The starting design is a nanobody modelled against ribosomal protein S10 from Heterosigma akashiwo.

Target: MQCRISIESFCVKSINHFVQHLEWFLNSKTMVHSTFKNFWSVKVVYLPTLKKKHTLLKSPHVNKTAREQFEVRIYKRLICIDTCVPLKKQSFLRIIYSLQKLLTTKSYNKFMRSKINIFI

Starting nanobody: QVQLVESVGGLVQPGDSLRLSCAASGPTSDIYSMAWFRQVPGKEREFVSHINSAGYTLYADSVEGRFTISRDSAKRTVYLQMNTLAPEDTAAYYCAATNRYGLNIYREEYYDSWGQGTLVTVSS

Folding the sequences together gives this model.
Amino acid sequence: MQCRISIESFCVKSINHFVQHLEWFLNSKTMVHSTFKNFWSVKVVYLPTLKKKHTLLKSPHVNKTAREQFEVRIYKRLICIDTCVPLKKQSFLRIIYSLQKLLTTKSYNKFMRSKINIFI
Amino acid sequence: QVQLVESVGGLVQPGDSLRLSCAASGPTSDIYSMAWFRQVPGKEREFVSHINSAGYTLYADSVEGRFTISRDSAKRTVYLQMNTLAPEDTAAYYCAATNRYGLNIYREEYYDSWGQGTLVTVSS
């Protein structure tokens, strides 16, 4: 069973912090049953950064060729979570529900867009 | 390659406290997490504590509430504050580090670098 989390943000630090928080969450006592230590495999895939350039004219009354360019960067990550041991479907769905609750916290929703895809 | 050097351990009495440190040298920008393991002679090396680069901590059940792992602001040194020591805490303590996201934090083979170990003895 697999879970894939797609994350987009203007802030790399927010993504990195979330990945570290997710690592902790999946290794916590509530997620690691005494019989299934280390039953998660996590891989972080760095997707191409979306770069958008914007041009602003400084003033219509000044040199028309004078312009400023700035770049907006959207950083993308794909987090692949696989089970290392067989899990019952209910146990897997409970874990996915807990991940959805983590992702919907205000601190992450403010700085990141995310999508969860589940593969059984 | 990251190199890890633990502080000198010690001989203490039950109920005492001891603080271990582990200094990292080399390409420390590659460290995602650090951990402490311990080994009693004749037994397998066991997980003690883990800290990641965001400061989240995990502990083995046997030490939770008594031991505290921490990391300095430069993330080059990890500490293990060991309080309320008991004879069962007598072991060689090893510092470990990895550059991988570690859902396998309890397994030795996922740590890329290891210290030489330092002996902690708790005797009555």

Residues are numbered sequentially along each chain, not by an antibody scheme. All structures and changes in binding here are predictions, not measurements.

The nanobody grips a target helix with two loops. In CDR2, Tyr56 and Leu58 flank the target's Trp24. In CDR3, Leu103 lies between the helix's Leu26 and a target strand carrying Trp40 and Val42, while Asn104 and Arg107 reach Asn38 in the target's connecting loop. Each mutant is compared with the baseline, the best design so far, and every edit is on the nanobody.

## Mutant 1

What happens with arginine in place of Tyr32 (CDR1), tyrosine in place of Leu58, leucine in place of Ile105 (CDR3) and tyrosine in place of Arg107?

Prediction: Computed binding goes down sharply. No reliable pose emerges. Tyrosine may crowd Leu58's spot against target Trp24, Asn27 and Ser28, but any edit could be responsible.

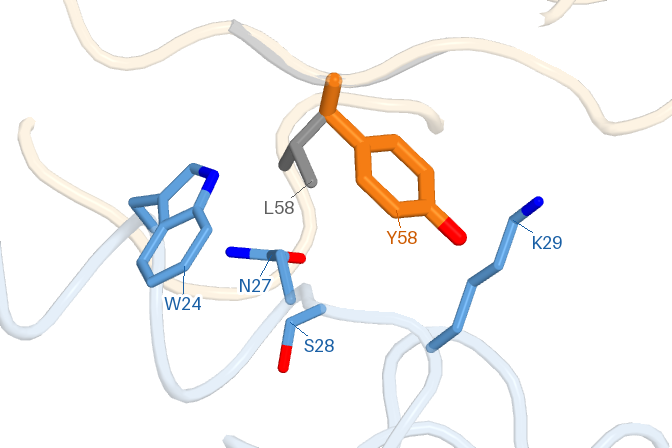
Tyrosine in place of Leu58, overlaid on the earlier pose near target Trp24 and Asn27 (old side chain gray, new orange, target blue). Throughout, dashed lines are the polar contacts of just the one model drawn; the text follows the consensus of the predictions, so the two can differ.

## Mutant 2

What about serine in place of Ala54, phenylalanine in place of Tyr56, glutamine in place of Leu58 and threonine in place of Gly102?

Prediction: The mutant scores far below the baseline. Its placement is uncertain, though polar glutamine may cover target Trp24 less well than leucine.

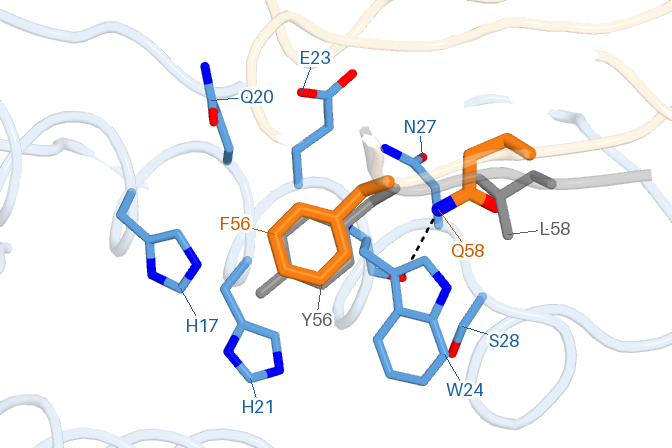
Phe56 and Gln58 with target His21, Trp24 and Asn27.

## Mutant 3

How does tryptophan in place of Leu103 fare, with lysine in place of Arg107?

Prediction: Computed binding goes up greatly, and this becomes the baseline. Trp103 keeps leucine's contacts with target Leu26 and Val42, gives up Trp40, and adds Val19, Leu22 and Glu23. Its broad ring plausibly fills the largely hydrophobic space between helix and strand better. Position 107 also moves from target Asn38 to Lys37, so the credit may be shared.

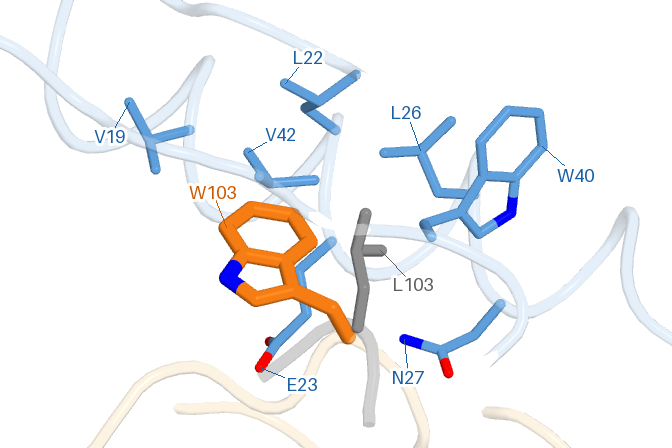
Tryptophan in place of Leu103 among target Val19, Leu22, Leu26 and Val42.

## Mutant 4

What follows from arginine in place of both Ala54 and Tyr106?

Prediction: The pair is predicted to be very harmful. Arg54 adds a hydrogen bond to target His17 but lacks alanine's backbone bond to Gln20. Arg106 still bonds to the target's Asn27 backbone but loses contact with Val32. These modest trades hardly explain the drop.

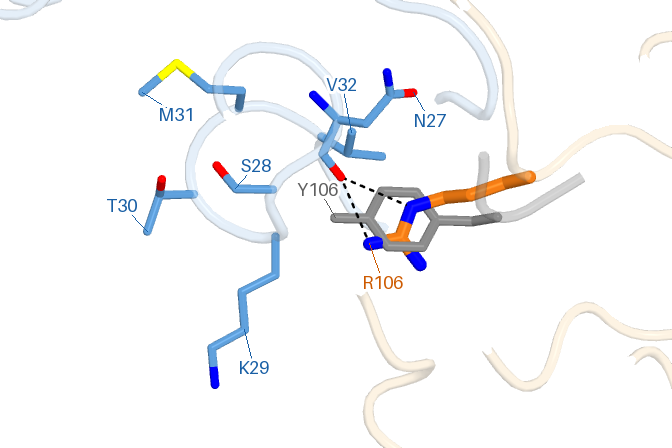
Arginine in place of Tyr106 near target Asn27 and Val32.

## Mutant 5

What of serine in place of Asn52, histidine in place of Tyr56, asparagine in place of Arg100 and glutamine in place of Tyr110?

Prediction: This mutant is inferior by the score. Shorter Ser52 loses hydrogen bonds to target Gln20 and Glu23. His56 keeps target His21 and Trp24 but no longer covers His17 or Gln20. The two CDR3 positions had little contact to lose, which points toward CDR2.

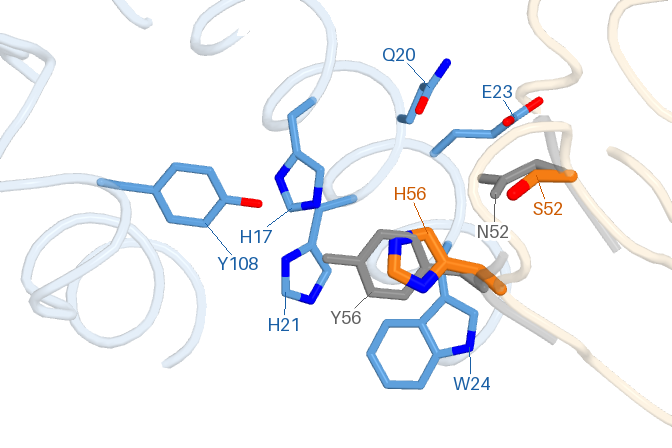
His56 and Ser52 with target Gln20, His21, Glu23 and Trp24.

## Mutant 6

How about arginine in place of Tyr56, histidine in place of Asn104 and valine in place of Ile105?

Prediction: It scores far below the baseline, with no dependable pose. Flexible, charged arginine may be a poor substitute for a ring against target His21 and Trp24.

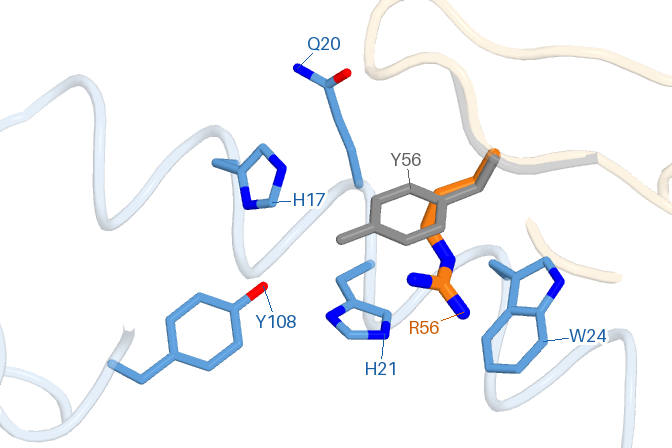
Arginine in place of Tyr56, overlaid on the earlier pose near target His21 and Trp24.

## Mutant 7

And methionine in place of Tyr56, threonine in place of Asn104 and asparagine in place of Tyr106?

Prediction: Computed binding goes down. Met56, like histidine, misses target His17 and Gln20. Thr104 only grazes the target loop, and Asn106 loses the bond to target Asn27, so coverage thins in three places.

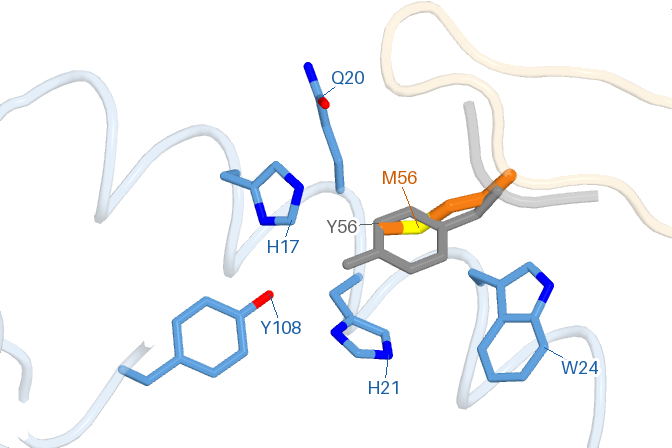
Methionine in place of Tyr56 beside target His21 and Trp24.

## Mutant 8

What comes of glycine in place of Asn52, proline in place of Gly102, isoleucine in place of Trp103 and serine in place of Asn104?

Prediction: The set is predicted to be very harmful. The nanobody shifts, Ile103 merely brushes target Val42, and Ser104 leaves Asn38. Gly52 loses asparagine's hydrogen bonds, while Pro102, which has no backbone NH, loses glycine's to target Glu23 and Asn27.

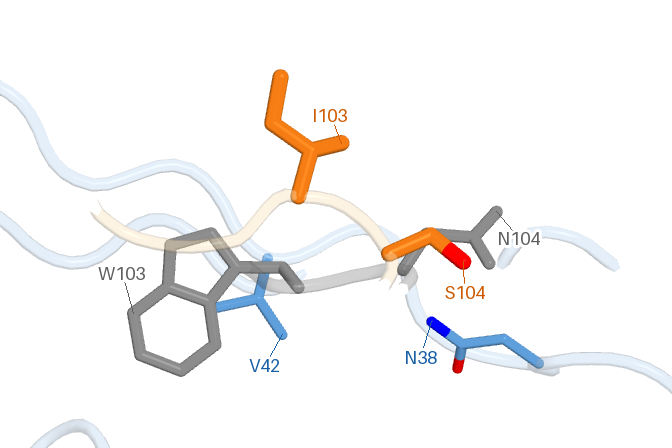
Ile103 and Ser104 near target Asn38 and Val42, with the old binder overlaid on the new pose.

## Mutant 9

What happens with aspartate in place of Ser53, histidine in place of Tyr106 and tyrosine in place of Lys107?

Prediction: It is far inferior by the score. Ser53's bond to target Gln20 and Tyr106's to Asn27 are at stake, but without a trustworthy pose the cause stays open.

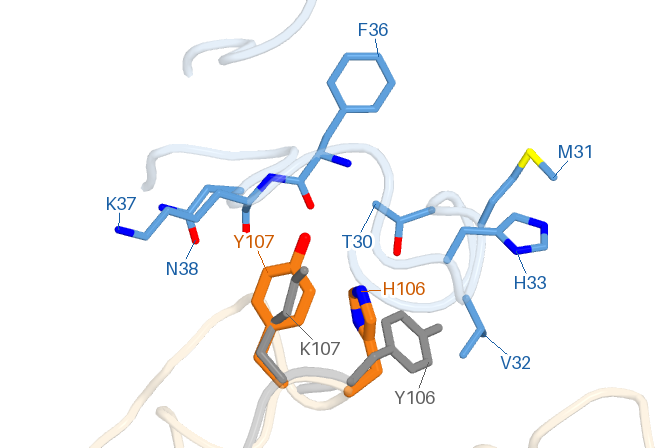
His106 and Tyr107, overlaid on the earlier pose near target Val32 and Lys37.

## Mutant 10

And glycine in place of Ser53, leucine in place of Tyr106 and histidine in place of Lys107?

Prediction: Computed binding goes down steeply, and the pose is again unresolved. Neither glycine nor leucine has the hydroxyl its predecessor offered, which may matter.

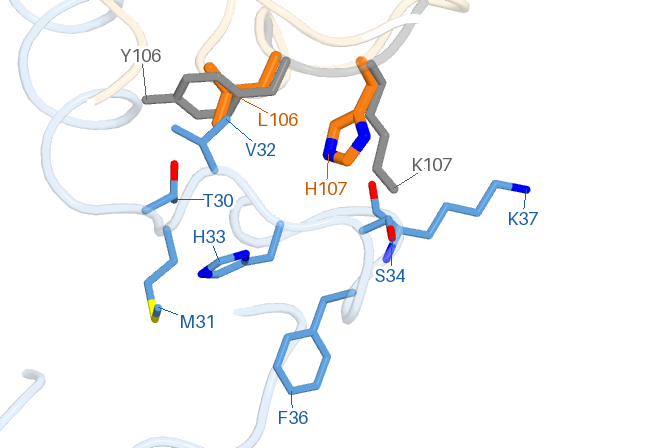
Leu106 and His107, overlaid on the earlier pose near target Val32 and Lys37.

## Mutant 11

How does the design take phenylalanine in place of Leu58, asparagine in place of Tyr101, tyrosine in place of Trp103 and threonine in place of Tyr106?

Prediction: It scores far below the baseline and finds no convincing pose. Three aromatic side chains shrink, two of them beside target Val19, so lost packing is plausible.

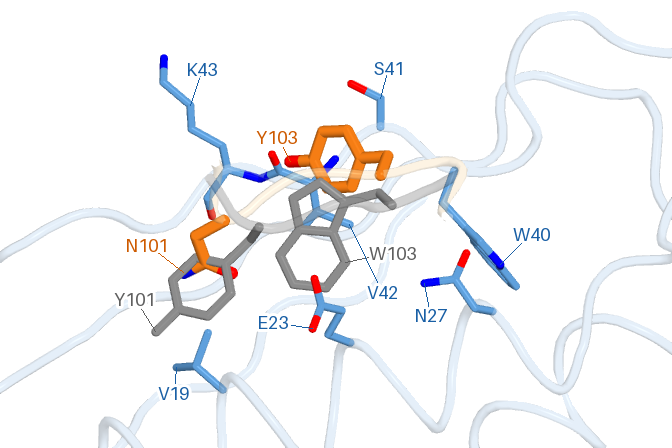
Tyr103 and Asn101, overlaid on the earlier pose near target Val19 and Val42.

## Mutant 12

What about histidine in place of Tyr101, tyrosine in place of Gly102 and threonine in place of Tyr110?

Prediction: The edits appear harmless, scoring about level with the baseline, which stays. His101 keeps target Val19 and hydrogen-bonds to Glu23, perhaps offsetting the backbone bonds lost at 102. Position 110 makes no lasting contact either way.

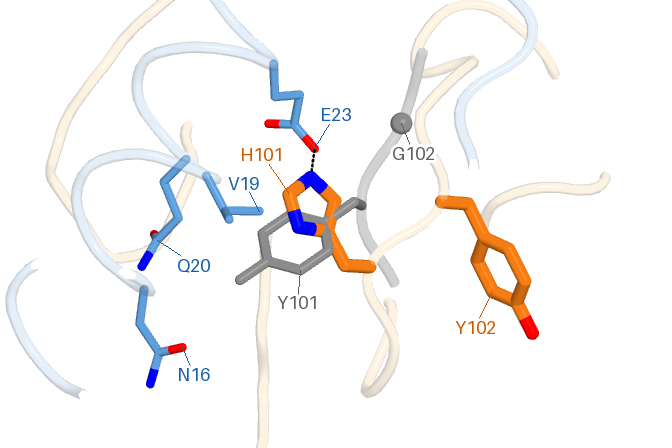
His101 and Tyr102 with target Val19 and Glu23.

## Mutant 13

What follows from leucine in place of Ser53, glutamine in place of Tyr101, histidine in place of Gly102 and asparagine in place of Ile105?

Prediction: Computed binding goes far down. No pose is credible, although all four original residues touched the target helix, and leucine cannot reproduce serine's bond to its Gln20.

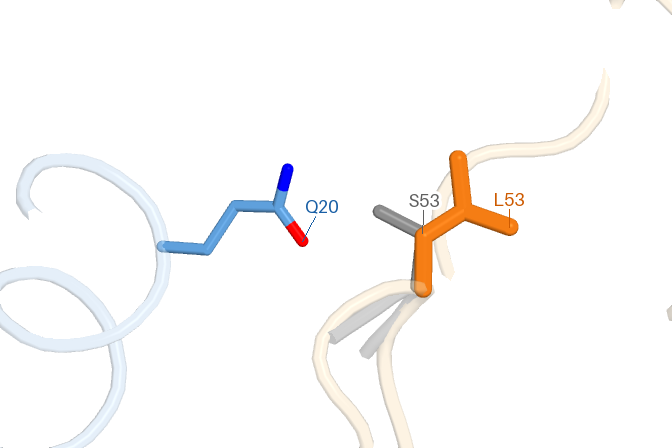
Leucine in place of Ser53, overlaid on the earlier pose near target Gln20.

## Mutant 14

What of glutamine in place of both Asn52 and Arg100, with threonine in place of Tyr110?

Prediction: The mutant is far inferior by the score. Its pose is uncertain. Thr110 was tolerated in mutant 12 and Arg100 hardly meets the target, so Gln52 may be too long for asparagine's hydrogen bonds.

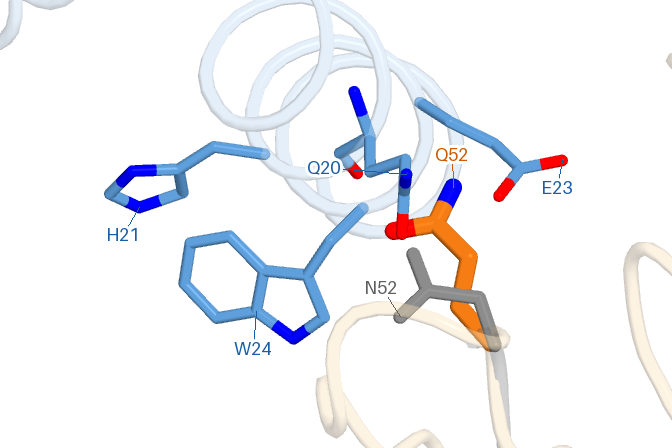
Glutamine in place of Asn52, overlaid on the earlier pose near target Gln20 and Glu23.

## Mutant 15

How about asparagine in place of Arg100 and lysine in place of Trp103?

Prediction: The pair is predicted to be very harmful. No firm pose forms; burying lysine's charge among the target's valines and leucines would probably be costly.

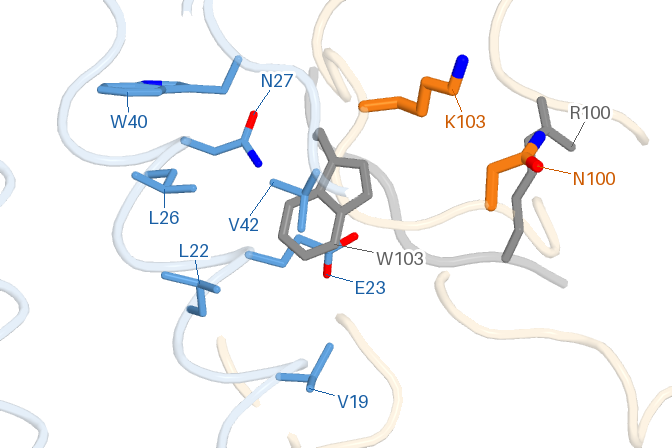
Lys103 and Asn100 with target Leu22, Glu23, Leu26 and Val42.

## Mutant 16

And methionine in place of Ile105, proline in place of Lys107 and glycine in place of Tyr110?

Prediction: It scores far below the baseline, without a reliable pose. Proline and glycine could reshape CDR3, disturbing its hold on target Asn27 and Lys37.

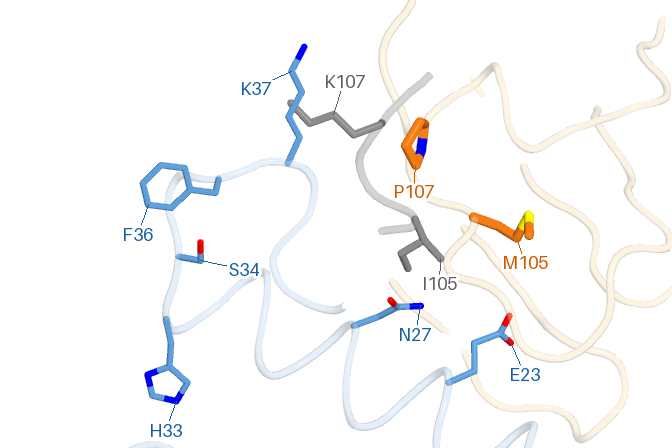
Met105 and Pro107 with target Asn27 and Lys37.

## Mutant 17

What comes of arginine in place of Ser33 (CDR1), phenylalanine in place of Tyr56, threonine in place of Gly102 and phenylalanine in place of Lys107?

Prediction: Computed binding goes up, making this the baseline. Where serine made no lasting contact, Arg33 forms a salt bridge with target Glu23 and a hydrogen bond to Gln20. Thr102 keeps glycine's backbone bonds and adds a side-chain bond to that glutamate. Phe56 loses the bond to target His21 but retains the packing, and Phe107 lies against target Phe36 and Lys37. Phe56 and Thr102 also appeared in mutant 2, so their company evidently matters.

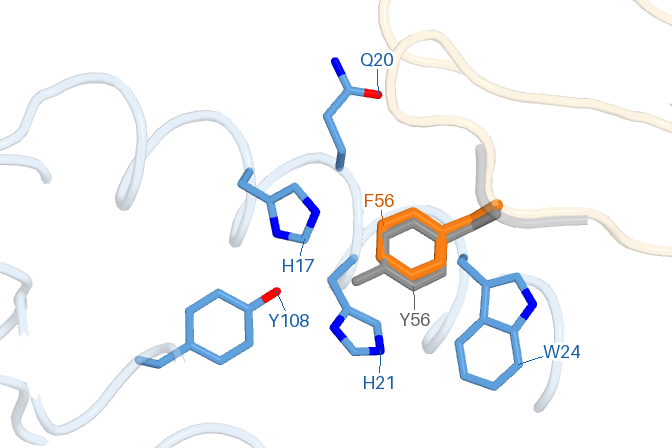
Phenylalanine in place of Tyr56 beside target His17, His21 and Trp24.

## Mutant 18

What happens with arginine in place of both Ala54 and Tyr106, plus glutamine in place of Tyr110?

Prediction: The mutant is superior by the score and becomes the baseline. Arg54 bonds to target His17, as in mutant 4. Arg106, however, now leaves target Asn27 and hydrogen-bonds to the backbone of His33, Ser34 and Phe36, where carbonyls would suit its positive charge. Gln110 makes no lasting contact, and framework Glu44 gains a salt bridge with target Lys37. Either the newer baseline or Gln110 could explain the reversal from mutant 4.

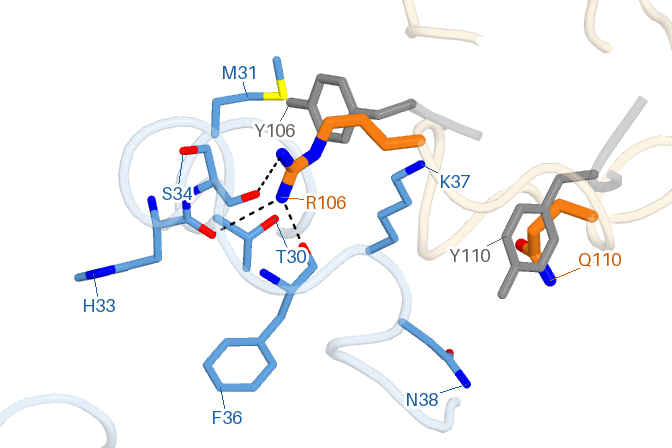
Arg106 and Gln110 with target His33, Ser34, Phe36 and Lys37.

## What the target wants

Mutant 18 is the best design overall, scoring far above the start with a confidently modelled interface. It carries the edits of mutants 3, 17 and 18, with Phe107 superseding Lys107.

Final nanobody: QVQLVESVGGLVQPGDSLRLSCAASGPTSDIYRMAWFRQVPGKEREFVSHINSRGFTLYADSVEGRFTISRDSAKRTVYLQMNTLAPEDTAAYYCAATNRYTWNIRFEEQYDSWGQGTLVTVSS

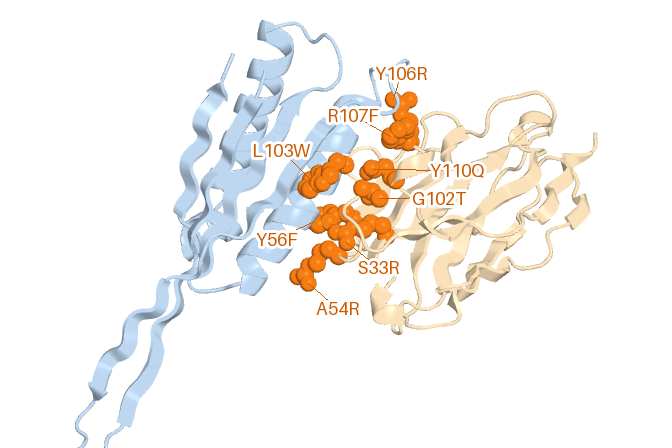
The final complex, target pale blue and nanobody pale orange, with changed side chains as orange spheres.

The predictions favor tryptophan at nanobody position 103, between the target's helix and strand, and phenylalanine or tyrosine at 56, with Leu58, around target Trp24. They favor a positive charge and hydrogen-bond donors around target Glu23, supplied by Arg33, Asn52 and Thr102. Ile105 holds target Asn27, while Asn104, Phe107 and, in the right setting, Arg106 engage the target loop.

They disfavor smaller or charged residues at 56 and 103, proline at 102 or 107, and replacing Asn52, Leu58 or Ile105. Because no edit was tried alone, these preferences are inferences from combinations.